The binder, a nanobody, covers a patch of strands, an adjoining helix and some acidic loops on a glutaredoxin family protein from a Chloroflexota bacterium. All structures and binding outcomes here are computed, and none has been tested experimentally.

Target: MAEIRGYVEGSHAEHEVLLYALSTCIWCRKTRQFLESEGVAFKFVYVDLVDPEERKAIRKHIRQFSDRMAFPTLIVDDEKCIVGVKPDAIKARLGL

Starting binder: EVQLVESGGGLVQAGGSLRLSCVASGISSSLYNMAWYRQPPGNERDWVATIIARPTFYADSVKGRFTVSRDNAKNTLYLQMNSLEPEDTATYYCWDGSRNIWGQGTLVTVSS

Modelled complex:
Amino acid sequence: MAEIRGYVEGSHAEHEVLLYALSTCIWCRKTRQFLESEGVAFKFVYVDLVDPEERKAIRKHIRQFSDRMAFPTLIVDDEKCIVGVKPDAIKARLGL
Amino acid sequence: EVQLVESGGGLVQAGGSLRLSCVASGISSSLYNMAWYRQPPGNERDWVATIIARPTFYADSVKGRFTVSRDNAKNTLYLQMNSLEPEDTATYYCWDGSRNIWGQGTLVTVSS
Repeated sequence: MAEIRGYVEGSHAEHEVLLYALSTCIWCRKTRQFLESEGVAFKFVYVDLVDPEERKAIRKHIRQFSDRMAFPTLIVDDEKCIVGVKPDAIKARLGL
Repeated sequence: EVQLVESGGGLVQAGGSLRLSCVASGISSSLYNMAWYRQPPGNERDWVATIIARPTFYADSVKGRFTVSRDNAKNTLYLQMNSLEPEDTATYYCWDGSRNIWGQGTLVTVSS
């Protein structure tokens, strides 16, 4: 079953982690797999699978942190975004 | 088994307010990525609002009038609807997007 959005539990839940991804994006899958392997609790949304009006609203949310509409985009604590596949940056931001 | 039950619909005059509730039973994770939809009479189901943990999003037609909120202790999602218009008349559904689970709906009728 394809999931449009969800929550993955993890032992590292100190930060609010939100992954915006595309369902067909290999880099998004790599980032999700990395978060899972590190035990990070996170929420995810596959932006290409939501309704068009909701997608527009999500793009506005991403633009608060980034001038580029690129995926994956990881938003941490609704304060900081990390764009692309950046395991070292993610570890540093989450204290791993 | 996750179930969603909406309530709080009814008849209200234009300019009035209603608060809808969606009670989730089963597991608490059903409240993380949730949405409200509505289906006006004879029309397709339209997106109204989404909550993703903390961020909330609204359709342009309801922005500033509707507020989605959550009470995790009661496993309940709310939709506060203010300044209601006859065009808001619809059956309102809550939706768990992760599992594609819908509630049974609650009817809101806004009279002019």

Numbering is sequential along each chain, and residues are the binder's unless marked as the target's. Each mutant is compared with the parent sequence, the best design so far.

Phe57 in CDR2 rests against Ala57, Ile58 and His61 of the target helix. How does Phe57→Ile fare against the parent sequence?

Prediction: It fares worse. No reliable binding position emerges. Isoleucine branches close to the backbone and may fit the helix poorly.

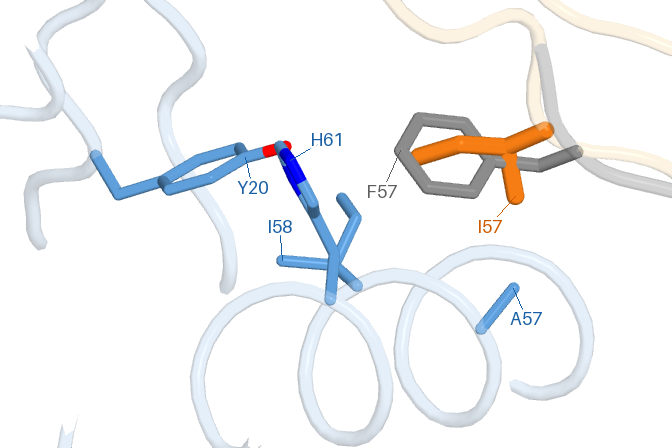
Phe57→Ile near target Ala57, Ile58 and His61, with the old side chain gray, the new one orange and target residues blue. Each close-up shows one of several predicted models, with close polar atoms joined by dashes; the text counts only contacts that most of the models share.

Asn33 in CDR1 touches target Arg5 and Gly6 and hydrogen-bonds to the backbone of target Gly6 and Phe44. Is there any binding penalty from Asn33→Tyr?

Prediction: Yes, a penalty. The mutant's placement is uncertain, perhaps because a ring is too bulky so near the target backbone.

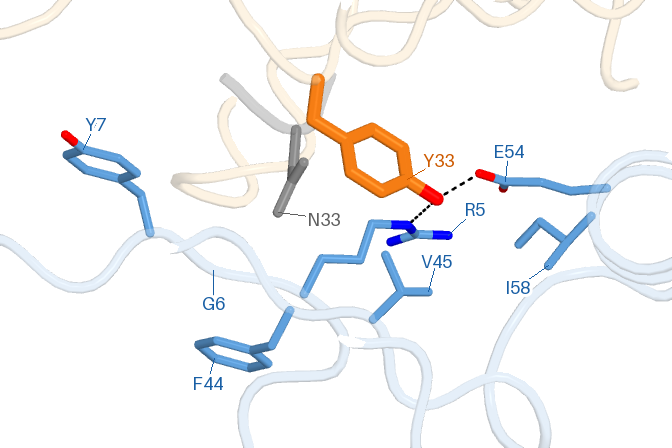
Asn33→Tyr near target Arg5, Gly6 and Phe44.

Ala59 in CDR2 grazes target Glu53, and Ser98 in CDR3 lies against target Gly6. Does Ala59→Met/Ser98→Asn retain, exceed or fall short of the parent's binding?

Prediction: It falls short, with no dependable model of the complex. Both side chains grow, and either could be responsible.

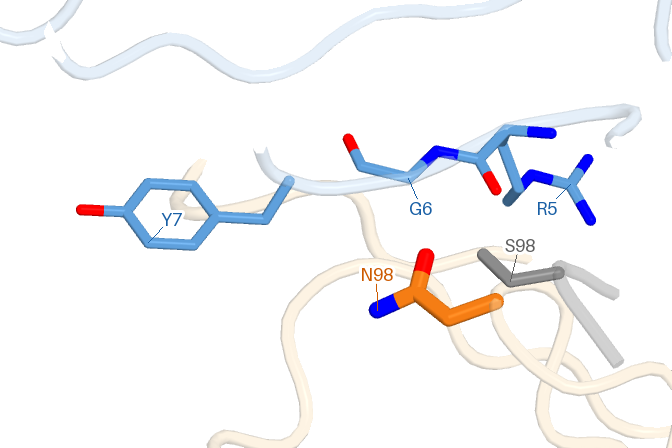
Ser98→Asn, overlaid on the parent's pose, near target Arg5, Gly6 and Tyr7.

Ala53 in CDR2 sits against target Lys43. Is Ala53→Gly favorable or unfavorable for binding?

Prediction: Favorable, and Gly53 is carried forward. It only brushes target Glu16 and Lys43, but neighboring Arg54 now makes hydrogen bonds involving its own backbone and that of target Asp77. Glycine may let the loop settle more comfortably.

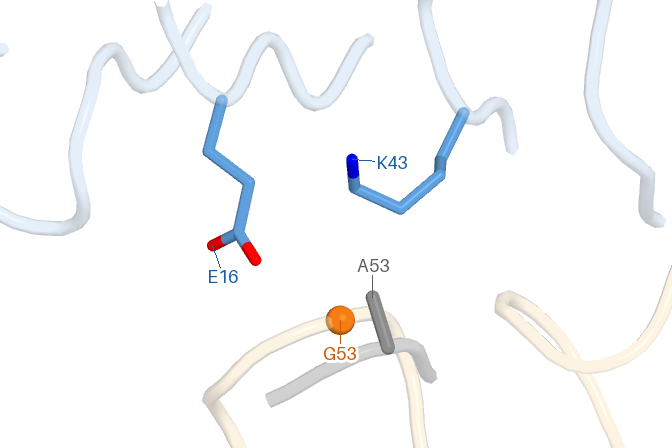
Ala53→Gly near target Glu16 and Lys43.

Pro55 in CDR2 leans on target His61. Does Pro55→Gly impair binding?

Prediction: Yes, severely, and the binder's position becomes unclear. Glycine probably removes nonpolar surface that the histidine needs as a partner.

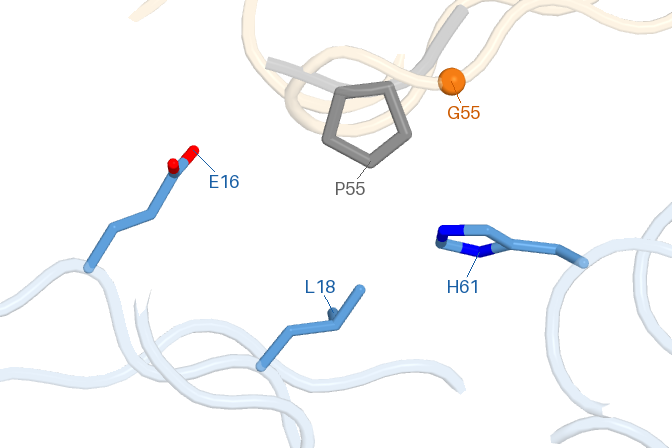
Pro55→Gly near target Glu16, Leu18 and His61.

Gly53 skims target Glu16 and Lys43, while Arg54 forms a salt bridge with target Glu16 and hydrogen-bonds to the backbone of target Asp77. If built, would Gly53→Val/Arg54→Leu beat the parent sequence?

Prediction: Probably not; it would fall far short. No convincing complex forms. Leucine cannot pair with the acidic loops and valine may crowd the turn, though their effects cannot be separated.

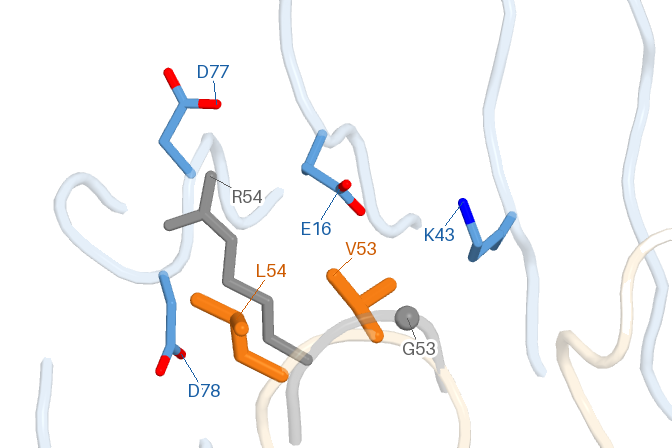
Gly53→Val/Arg54→Leu near target Glu16, Lys43, Asp77 and Asp78.

Asn33 still bonds to the backbone of target Gly6 and Phe44, whereas Asn100 in CDR3 has no lasting target contact. How does Asn33→Tyr/Asn100→Thr fare?

Prediction: Far worse, without a trustworthy placement. Tyrosine is the likelier cause, having already hurt alone, but threonine may contribute.

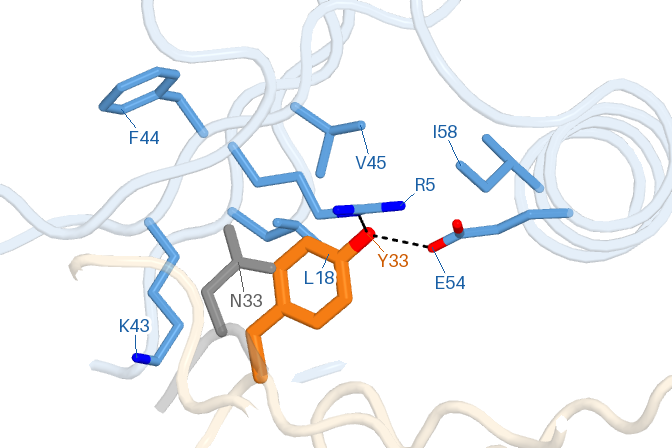
Asn33→Tyr near target Arg5, Phe44 and Val45.

Phe57 lies on target Ala57 and His61, and Gly97 in CDR3 lightly touches target Ile4 and Arg5. Does Phe57→Arg/Gly97→Ile carry a binding penalty?

Prediction: Yes, a large one, and the docking is unresolved. Arginine brings charge to a mostly nonpolar contact and isoleucine adds bulk, so either could be at fault.

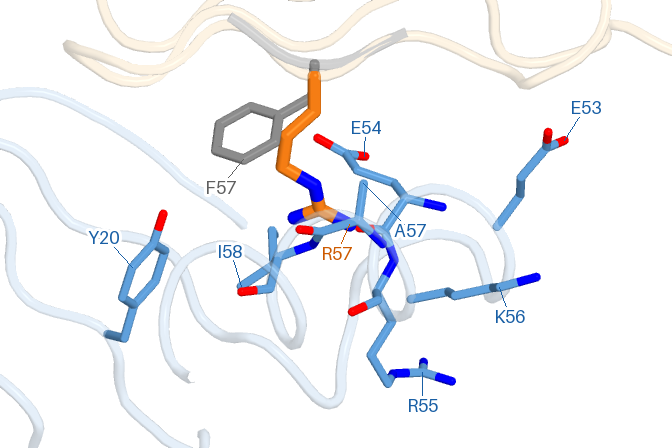
Phe57→Arg, overlaid on the parent's pose, near target Tyr20, Ala57 and Ile58.

Gly97 has only that light contact with target Ile4 and Arg5. Does Gly97→Gln retain, exceed or fall short of the parent's binding?

Prediction: It falls far short, with no well-defined complex. There may be little room for a side chain, or the loop may need a bend that glycine allows.

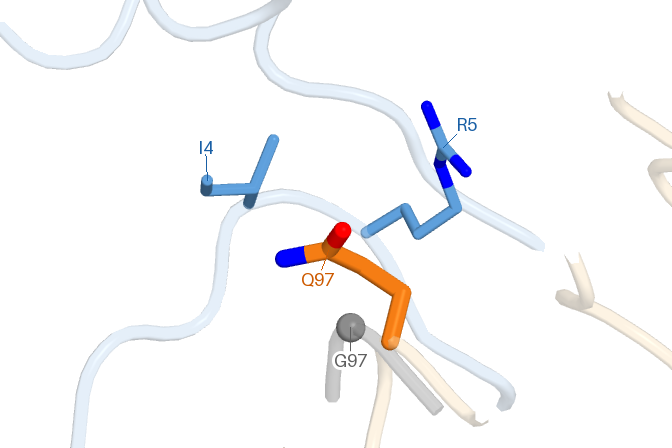
Gly97→Gln near target Ile4 and Arg5.

Is Gly97→Asp, at the same spot beside target Ile4 and Arg5, favorable or unfavorable?

Prediction: Strongly unfavorable. The binder finds no clear position, although aspartate could in principle pair with arginine. Space or backbone shape seems to outweigh charge.

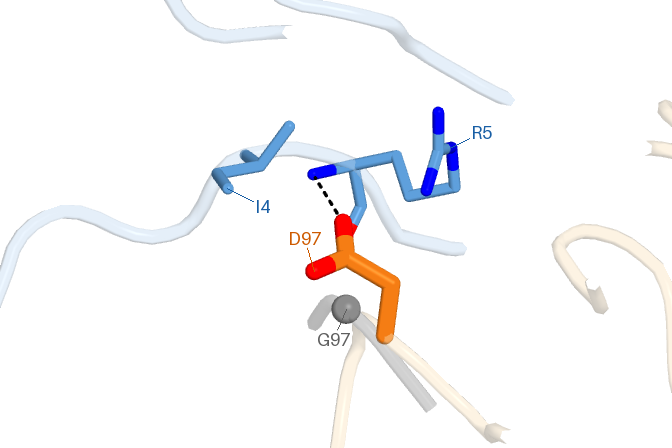
Gly97→Asp near target Ile4 and Arg5.

Tyr32 in CDR1 lies against target Tyr7 and Lys43. Does Tyr32→Glu impair binding?

Prediction: No, it improves binding, and Glu32 joins the parent sequence. It touches the same residues, and its negative charge plausibly suits the lysine, although no salt bridge appears at this stage.

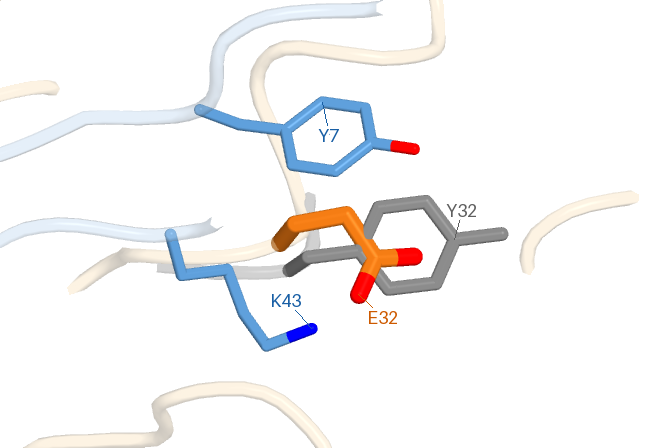
Tyr32→Glu near target Tyr7 and Lys43.

Gly97 now just grazes target Arg5. Would Gly97→His beat the parent sequence?

Prediction: Probably not; it would be much weaker. Histidine does settle against target Ile4 and Arg5, so the contacts do not explain the loss. Glycine may matter for the loop's shape.

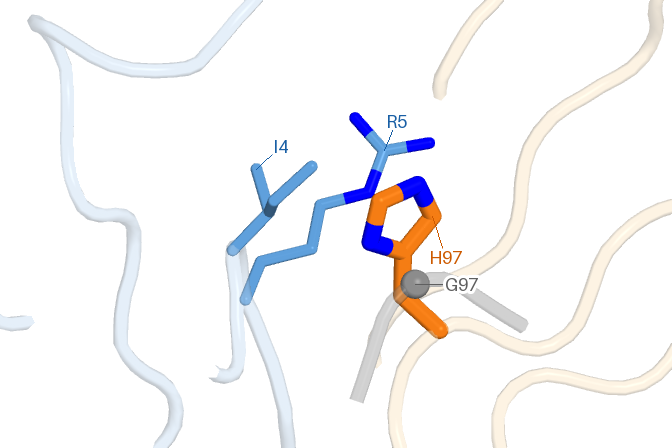
Gly97→His near target Ile4 and Arg5.

Asn33 touches target Arg5 and bonds to the backbone of target Gly6, while Thr50 in CDR2 hydrogen-bonds to target Arg5 and Glu54. How does Asn33→Asp/Thr50→Tyr fare?

Prediction: Much worse, with the arrangement left uncertain. Aspartate lacks asparagine's hydrogen-bond donor, and tyrosine may overfill threonine's place. Neither change is tested alone.

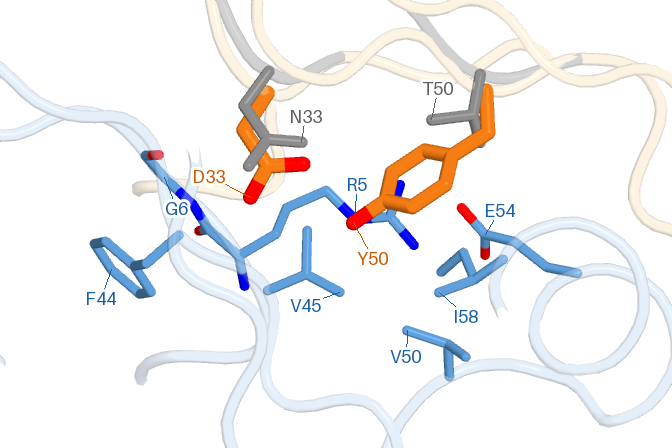
Asn33→Asp/Thr50→Tyr, overlaid on the parent's pose, near target Arg5, Gly6 and Glu54.

Pro55 rests on target His61. Is there any binding penalty from Pro55→Ile?

Prediction: None, and no bonus either, so the parent sequence stays. Isoleucine keeps the histidine contact, while Arg54 loses its backbone-mediated hydrogen bonds to target Glu16 and Asp77. Given the glycine result, nonpolar bulk seems more important here than proline's ring.

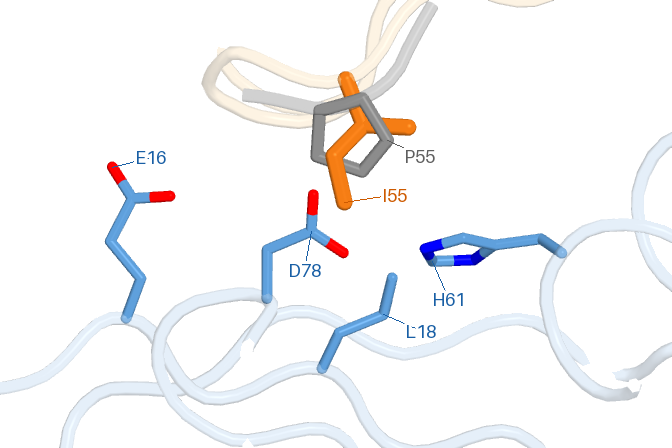
Pro55→Ile near target Leu18, His61 and Asp78.

Pro55 and Phe57 both meet target His61, and Phe57 also covers target Ala57. Does Pro55→Ile/Phe57→Leu retain, exceed or fall short of the parent's binding?

Prediction: It exceeds it, and both changes are kept. Leu57 holds the same helix contacts, and Ile55 touches target Leu18, His61 and Asp78. In the framework, Trp47 reaches target Ala57, Asp60 gains a salt bridge with target Lys60, and Lys63 no longer sits close to that like charge.

Since Ile55 alone is neutral, the gain appears to need Leu57, perhaps in partnership with it. Leucine branches farther from the backbone than isoleucine, which may let it fit the helix better.

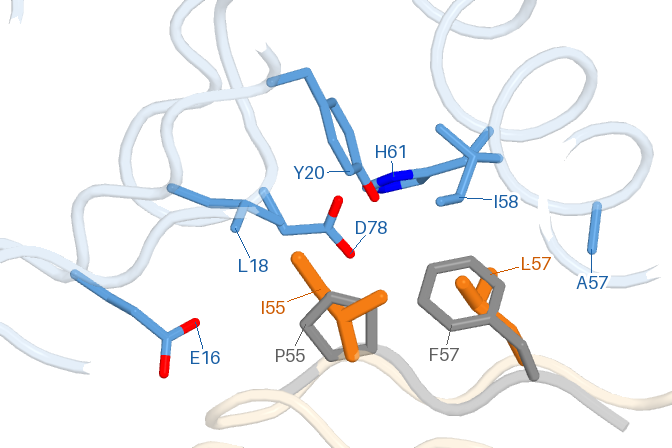
Pro55→Ile/Phe57→Leu near target Leu18, Ala57, His61 and Asp78.

Asn33 touches target Arg5 and bonds to the backbone of target Gly6 and Phe44, while Ser98 skims target Arg5, Gly6 and Tyr7. Is Asn33→Ser/Ser98→Val favorable or unfavorable?

Prediction: Favorable, and both changes are kept. Ser33 only brushes target Arg5, and Val98 lightly meets target Arg5 and Gly6. The Asn33 hydrogen bonds disappear, as does the one from Thr50 to target Arg5. The contacts do not explain the gain, and neither change can be credited alone.

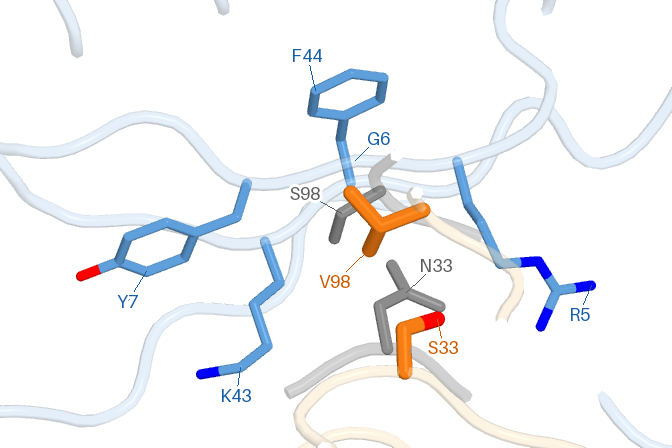
Asn33→Ser/Ser98→Val near target Arg5, Gly6 and Phe44.

The best design carries Tyr32→Glu/Asn33→Ser/Ala53→Gly/Pro55→Ile/Phe57→Leu/Ser98→Val. It has a confidently modeled interface and is predicted to bind far better than the starting binder.

Final binder: EVQLVESGGGLVQAGGSLRLSCVASGISSSLESMAWYRQPPGNERDWVATIIGRITLYADSVKGRFTVSRDNAKNTLYLQMNSLEPEDTATYYCWDGVRNIWGQGTLVTVSS

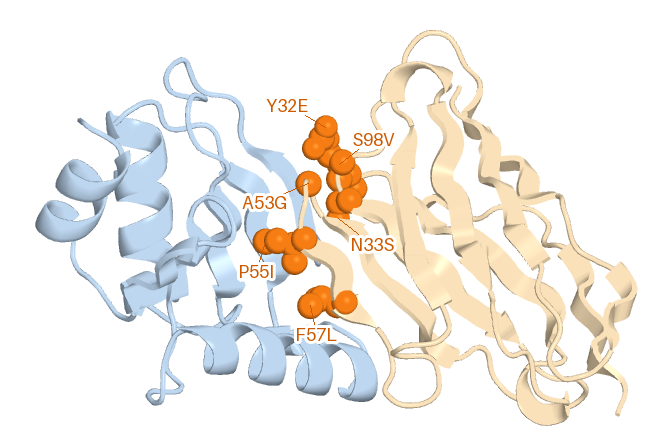
The whole final complex, with the target pale blue, the binder pale orange and side chains that differ from the start as orange spheres.

The predictions favor nonpolar side chains along the target's helix and neighboring strands. Ile55 and Leu57 share target His61, Ile52 covers target Leu18 and Lys43, and Trp47 lies against target Asp51, Glu53, Glu54 and Ala57. Nearby, Thr50 hydrogen-bonds to target Glu54, and in CDR3 Trp95 rests on target Arg5.

Around this core they favor complementary charges. In the final model Glu32 forms a salt bridge with target Lys43, Arg54 with target Glu16 and Asp77, and Asp60 with target Lys56 and Lys60.

They also favor glycine at binder positions 53 and 97 and a small residue at 33, with serine there accompanied by Val98. The changes to avoid are tyrosine at 33, glycine at 55, isoleucine at 57 and added side chains at 97. Replacing Arg54 or Thr50 also looks risky, though each is changed only alongside another residue.